# Mutating a nanobody against an AsnC family transcriptional regulator

The target was an AsnC family transcriptional regulator from Kiloniellaceae.

Target sequence: MDDIDKRIINALQRDGRLSYRALAAIVGLSTPAVSERVRRLEDLGIIQGYTVQIDRRKLGWSLTAFVRLICPQDHYQAVYRLARDQREILECHHVTGEDCFVIKLMARDVAHLEQVIERFHGIGRSISSLVLSTAQEDKPVSPV

Starting nanobody, numbered sequentially along the chain: EVQLVESGGGLVQAGGSLRLSCVASGITFSNFWLAWYRQPPGNERDWVATIVAPKTFYADSVKGRFTVSRDNAKNTLYLQMNSLEPEDTATYYCWDLNGHIWGQGTLVTVSS

Predicted complex (target, then binder):
């Protein structure tokens, strides 16, 4: 990973719709050279894909919560299935410590949120926290 | 050993007021995610109000008439119910979401 690769990664994280010509101008390379570097970063799996950022509240998802879940190991597959199948579950992390999972989810309103959290009831014990505000998320990642 | 005990229910005329209480014993309310639900006779349980400090939330049917609050010193959740209507007749339950515990309920009957 050289400094040009780092600048490509930083530029694309800020604007994933940059053309190769625009990106080449930013990093000081020819268009073919930038194209080759981007393809290599994709082939290496450093660039995993391109997507858009969405304001979930403008789509009707007014609330976000975190759920900390403790459950027996033979219930882990049920957690993975819920995380895959339920559209309200945004993230599901298997973690160290006393909790087994930390889950980020969204809901339309409080009644819906409580229903979503209740889906874990037969799987394990949960502790939930409502997000009051988000100071920072989706921050660009710089290489070490 | 952990219990939630509701009180303050009773018979009241339409237009009247009641204040329900829910007292936690054996625990402090956890993470301040507390709710009131109600079950009308012969019907399913309906959400009424939730307090997850500093925020409060209300069902549309009770907005402006009901107020959820709590007293940390007394470990008590309250539901102030004003301008009661016959449709508010139900058994009212207190719920500690993070404690995973329901109270036994208190009956509110609103007569026309």

All structures and binding effects described here were predicted by computation, not measured.

1. Leu97Val, in the binder's CDR3, made the modelled interaction stronger. Leucine had rested against the target's Glu114 and Ile117, and the shorter valine kept the contact with Ile117. A compact hydrophobic side chain may fit more comfortably beside this target helix, although no new contact explained the gain. This design became the baseline.

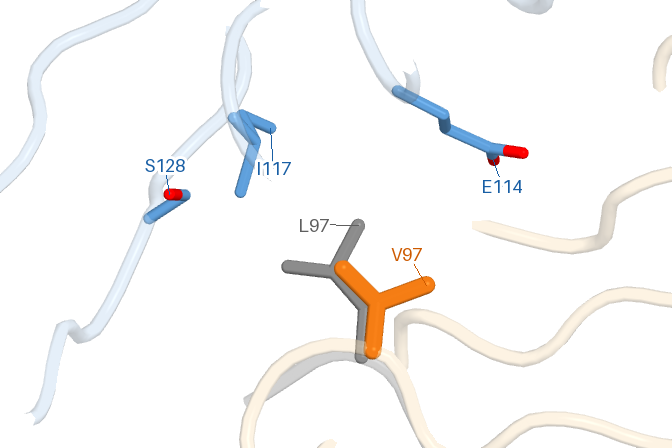
Leu97Val is shown with the old side chain in gray, the new one in orange, and target Glu114, Ile117 and Ser128 in blue. Dashes in these pictures mark polar contacts in a single prediction; some don't hold up in repeat predictions, and the text doesn't count them.

2. Trp33Ser in CDR1 and Thr50Gly in CDR2 together gave a far poorer predicted binder. The tryptophan had spanned target Leu113, Glu114 and Ile117 on the helix and Ser128 to Leu130 on a strand, whereas serine only grazed Leu130. Glycine lost threonine's contact with target Val110, both positions lost their hydrogen bonds to Glu114, and the binder shifted. Removing so much side chain probably hollowed out the interface, and neither mutation was kept.

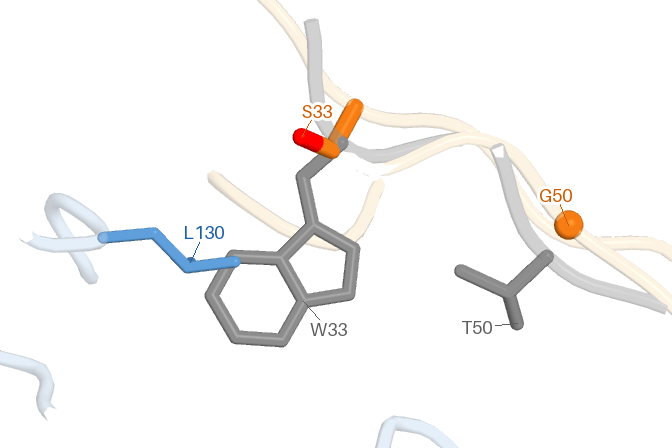
Trp33Ser and Thr50Gly are shown near target Leu130, with the old binder laid onto the new pose.

3. Ala35Arg in CDR1, paired with Gly99Ser in CDR3, was predicted to be severely damaging. The original residues had only brushed target Glu114 and Arg125, respectively. The mutant could not be placed reliably on the target, so the cause stayed uncertain. Arginine may have been too bulky, or the loop may have needed glycine's flexibility. The baseline stood.

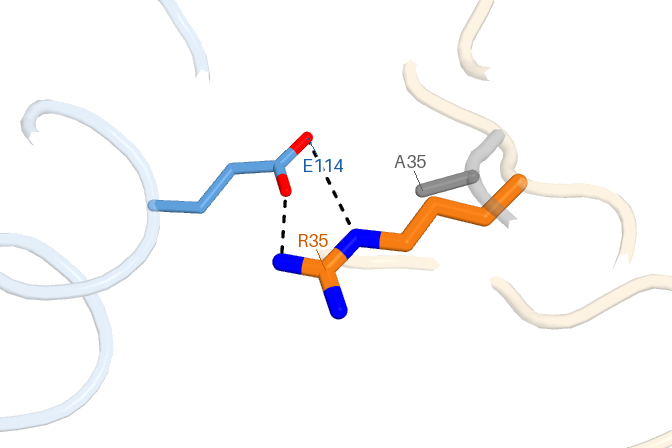
Ala35Arg is shown beside target Glu114.

4. With Ala35Ser in CDR1 and Lys55Arg in CDR2, the modelled interaction got stronger. Serine's small hydroxyl added a hydrogen bond to target Glu114, joining those from binder Trp33, Tyr37 and Thr50. Lysine had lain against target Leu132, while arginine only skimmed Leu130 and Leu132. Elsewhere, binder Phe57 reached target Leu63, binder His100 traded a bond to the target's Ser126 backbone for contact with His121, and packing around Glu114 loosened. The extra donor to that carboxylate was a plausible cause, but neither mutation was tested alone. Both joined the baseline.

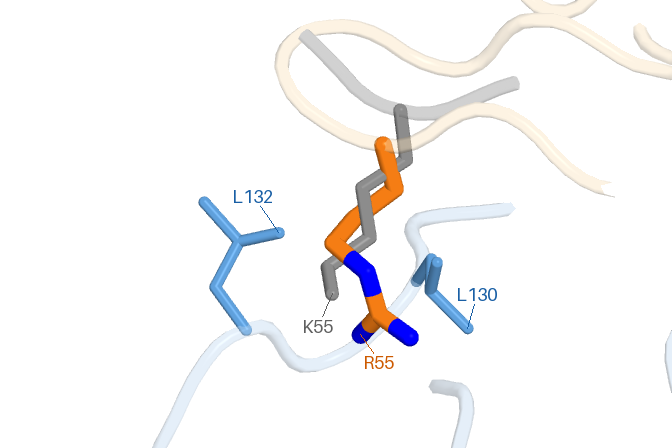
Lys55Arg is shown with target Leu130 and Leu132.

5. Thr50Ile in CDR2 with His100Ser in CDR3 produced a much poorer predicted binder and was discarded. In the baseline, threonine had hydrogen-bonded to target Glu114, and histidine to target Glu118 and His121. No dependable model of the new complex emerged. Isoleucine lacks a hydroxyl and serine has less reach than histidine, so either could have broken polar links to the helix.

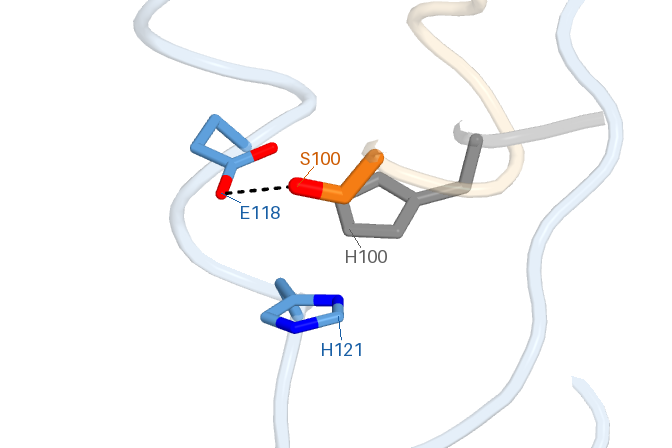
His100Ser is shown with target Glu118 and His121.

6. Phe29Val in CDR1 was predicted to be tolerated, with no clear gain, and was not adopted. Neither side chain made lasting contact with the target, which probably explained the indifference. Binder Asn98 lost its packing against target Ser128 at no evident cost.

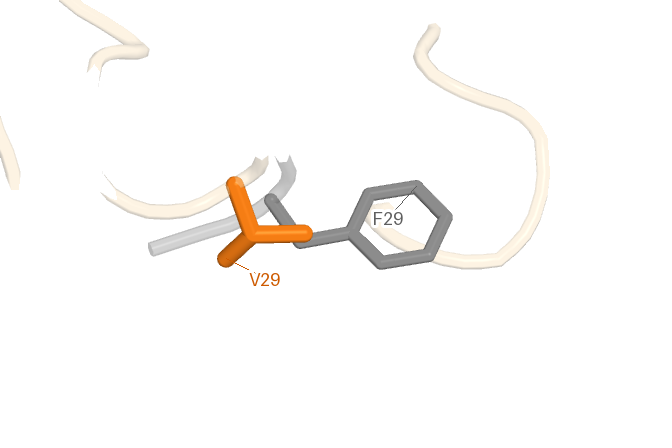
Phe29Val is shown with no target residue near enough to draw.

7. Pro54Met in CDR2 left the modelled interaction essentially unchanged. Proline had touched Leu132 in a target loop, whereas methionine found no consistent partner. That hydrophobic contact therefore seemed dispensable. The baseline retained proline.

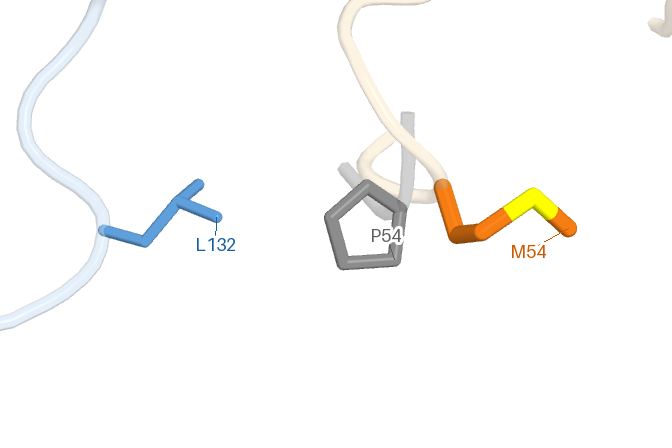
Pro54Met is shown near target Leu132.

8. Asn98Met in CDR3 weakened the modelled interaction and was dropped. Asparagine had lain along target Ile127 and Ser128 and hydrogen-bonded to the Ser128 backbone. Methionine kept only the Ile127 contact, and binder Phe57 also lost touch with target Leu63. A strand's exposed backbone offers polar groups that an amide can pair with, so methionine was probably the wrong chemistry here.

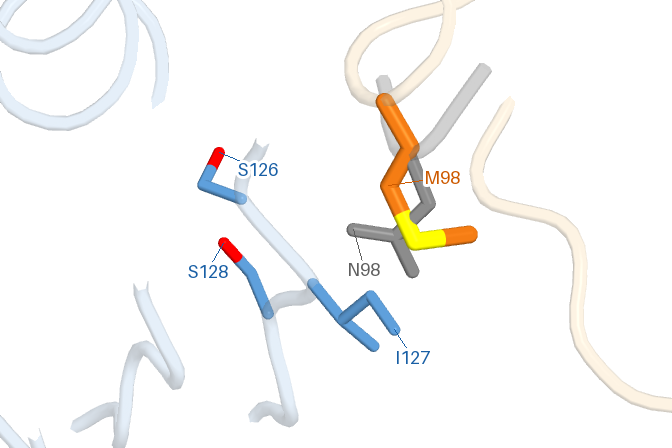
Asn98Met is shown alongside target Ser126, Ile127 and Ser128.

9. Val97Leu and Asn98Phe, both in CDR3, made a far poorer predicted binder. Leucine touched target Glu114 and Ile117, as valine did in the current baseline, and added Glu118. Phenylalanine covered target Ile127 and Ser128 without the backbone hydrogen bond, while binder Trp33, Val52 and Phe57 each lost a contact. Steps 1 and 8 suggested that both mutations could have contributed, and neither was retained.

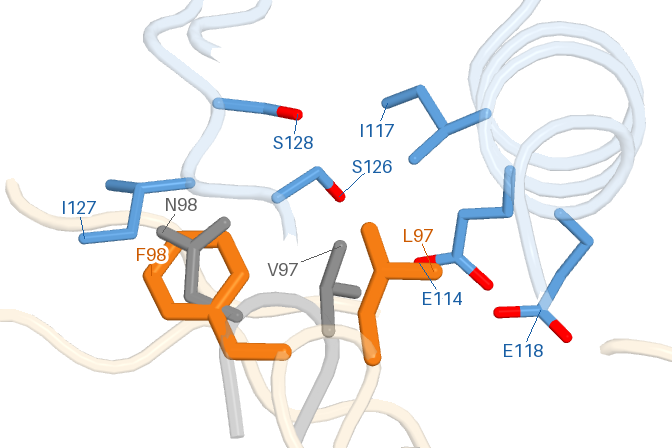
Val97Leu and Asn98Phe are shown with target Glu114, Ile117, Glu118 and Ser126 to Ser128.

10. Combining Trp33Tyr in CDR1 with Pro54Leu in CDR2 was predicted to be highly damaging. The baseline had tryptophan bridging the target's helix and strand, and proline against target Leu132, but the mutant had no trustworthy placement. Since position 54 had accepted methionine, suspicion fell on tyrosine, whose smaller ring may not reproduce both the indole's coverage and its bond to target Glu114. The pair was set aside.

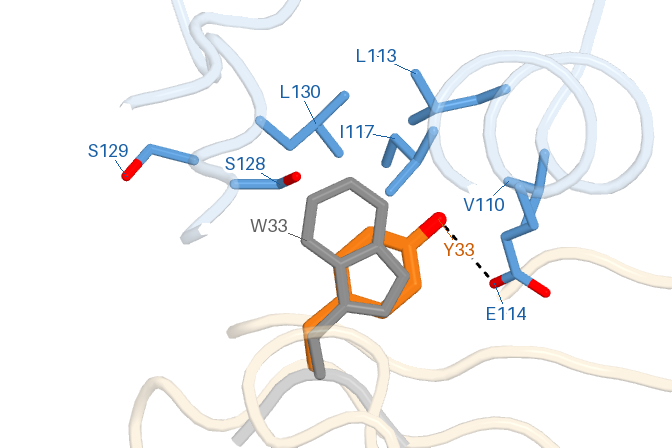
Trp33Tyr is shown among target Val110, Leu113, Glu114, Ile117 and Ser128 to Leu130.

11. Pro54Tyr in CDR2 gave neither a better nor a poorer predicted binder. Tyrosine preserved proline's contact with target Leu132, while binder Phe57 lost its contact with target Leu63. Position 54 again appeared permissive, and the baseline did not change.

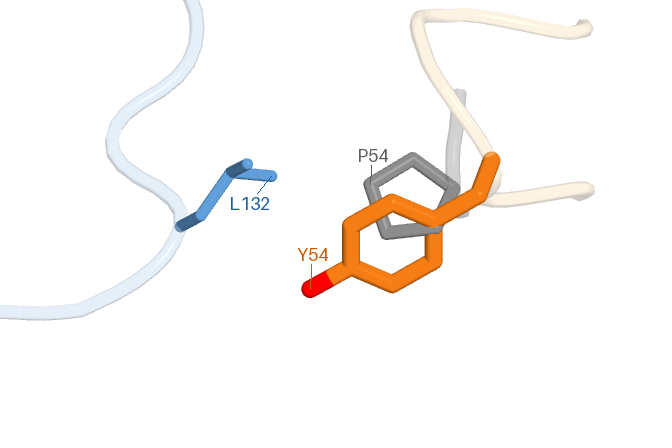
Pro54Tyr is shown beside target Leu132.

12. After Ser35Gly in CDR1 and Asn98Tyr in CDR3, the modelled interaction was much weaker. These mutations removed the side chains that had hydrogen-bonded to target Glu114 and the Ser128 backbone, respectively. Losing a polar anchor on both helix and strand was a reasonable explanation, though the new complex was too uncertain to inspect. Neither went forward.

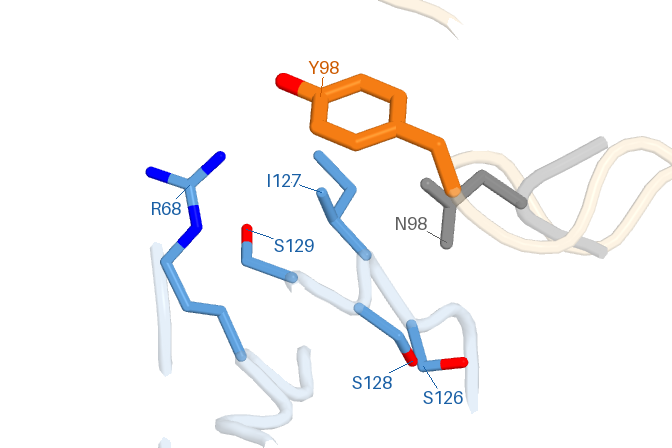
Asn98Tyr is shown with target Arg68 and Ser126 to Ser129.

13. Ser35Thr in CDR1 plus Phe57Glu in CDR2 was predicted to be very damaging and was rejected. Threonine preserved the hydrogen bond to target Glu114 and added packing there. Phenylalanine had covered target Leu63, Val110 and Leu130, of which glutamate reached only Val110. Putting a charge on this hydrophobic patch was the likelier problem, although crowding from threonine's methyl group could not be excluded.

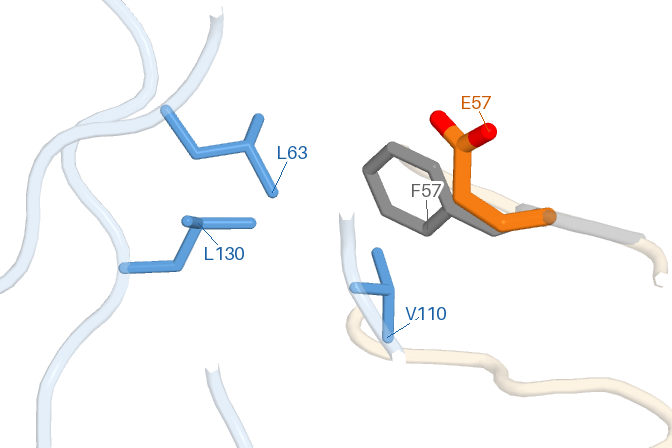
Phe57Glu is shown with target Leu63, Val110 and Leu130.

14. Thr50Asn and Pro54Tyr, both in CDR2, greatly weakened the modelled interaction. Like threonine, asparagine touched target Val110 and hydrogen-bonded to Glu114, while tyrosine this time lost target Leu132. Pro54Tyr alone had been tolerated in step 11, which implicated Thr50Asn, by itself or in combination. The contacts did not explain so large a drop. The baseline was kept.

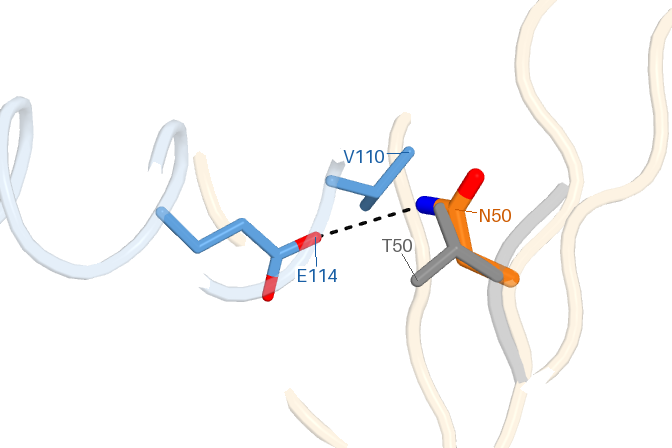
Thr50Asn is shown with target Val110 and Glu114.

15. Trp33Tyr in CDR1 with Asn98Val in CDR3 yielded a much poorer predicted binder and was not kept. Both original residues had gripped the target strand around Ser128, and the mutant settled into no reliable arrangement. Valine's side chain cannot hydrogen-bond, and tyrosine offers less surface than tryptophan, so either or both may have been responsible.

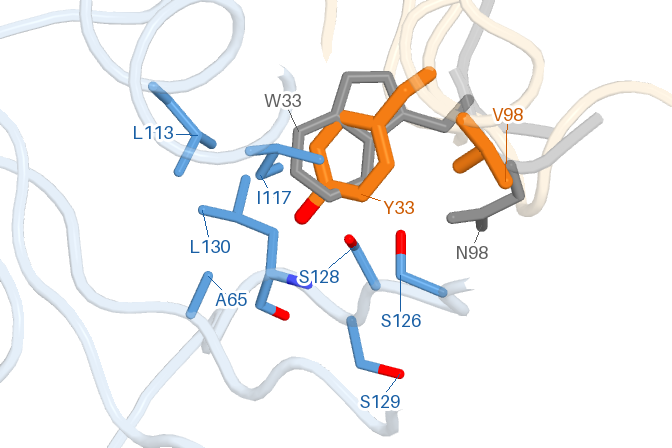
Trp33Tyr and Asn98Val are shown with target residues including Leu113, Ile117, Ser128 and Leu130.

The best design overall was the baseline from step 4, carrying Ala35Ser, Lys55Arg and Leu97Val. It was a better predicted binder than the starting nanobody, and its interface was modelled with moderate confidence.

Final sequence: EVQLVESGGGLVQAGGSLRLSCVASGITFSNFWLSWYRQPPGNERDWVATIVAPRTFYADSVKGRFTVSRDNAKNTLYLQMNSLEPEDTATYYCWDVNGHIWGQGTLVTVSS

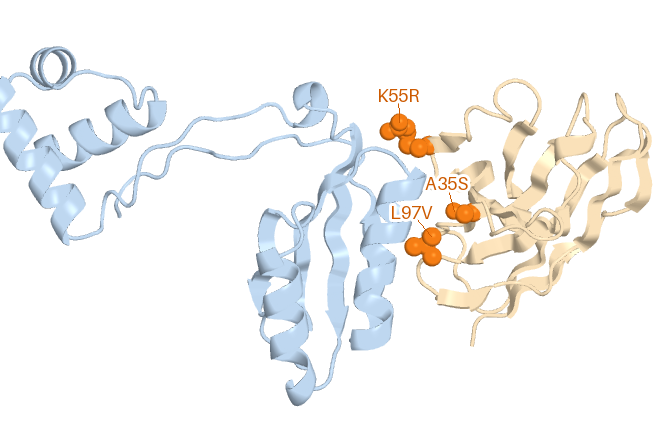
The final complex is shown with the target in pale blue, the binder in pale orange, and side chains that differ from the start as orange spheres.

The predictions favored a binder that surrounded target Glu114 with hydrogen-bond donors, here Trp33, Ser35, Tyr37 and Thr50, and covered the neighboring hydrophobic surface with aromatic rings. Binder Trp33 bridged helix and strand, binder Phe57 covered target Leu63, Val110 and Leu130, and framework Trp47 met target Val110 and Ala111. Binder Tyr37 and Trp47 were never varied, so their roles rested on contacts alone. In CDR3, the favored side chains were a compact valine at 97 against target Ile117, an asparagine at 98 bonded to the target's Ser128 backbone and, less certainly, a histidine at 100 reaching target Glu118 and His121.

Binder positions 29 and 54 tolerated the single mutations tried, without predicted benefit. The predictions argued against hydrophobic or aromatic replacements for Asn98. On the evidence of paired mutations, they also disfavored shrinking Trp33, replacing Thr50, putting a negative charge at 57, or using arginine, glycine or threonine at 35.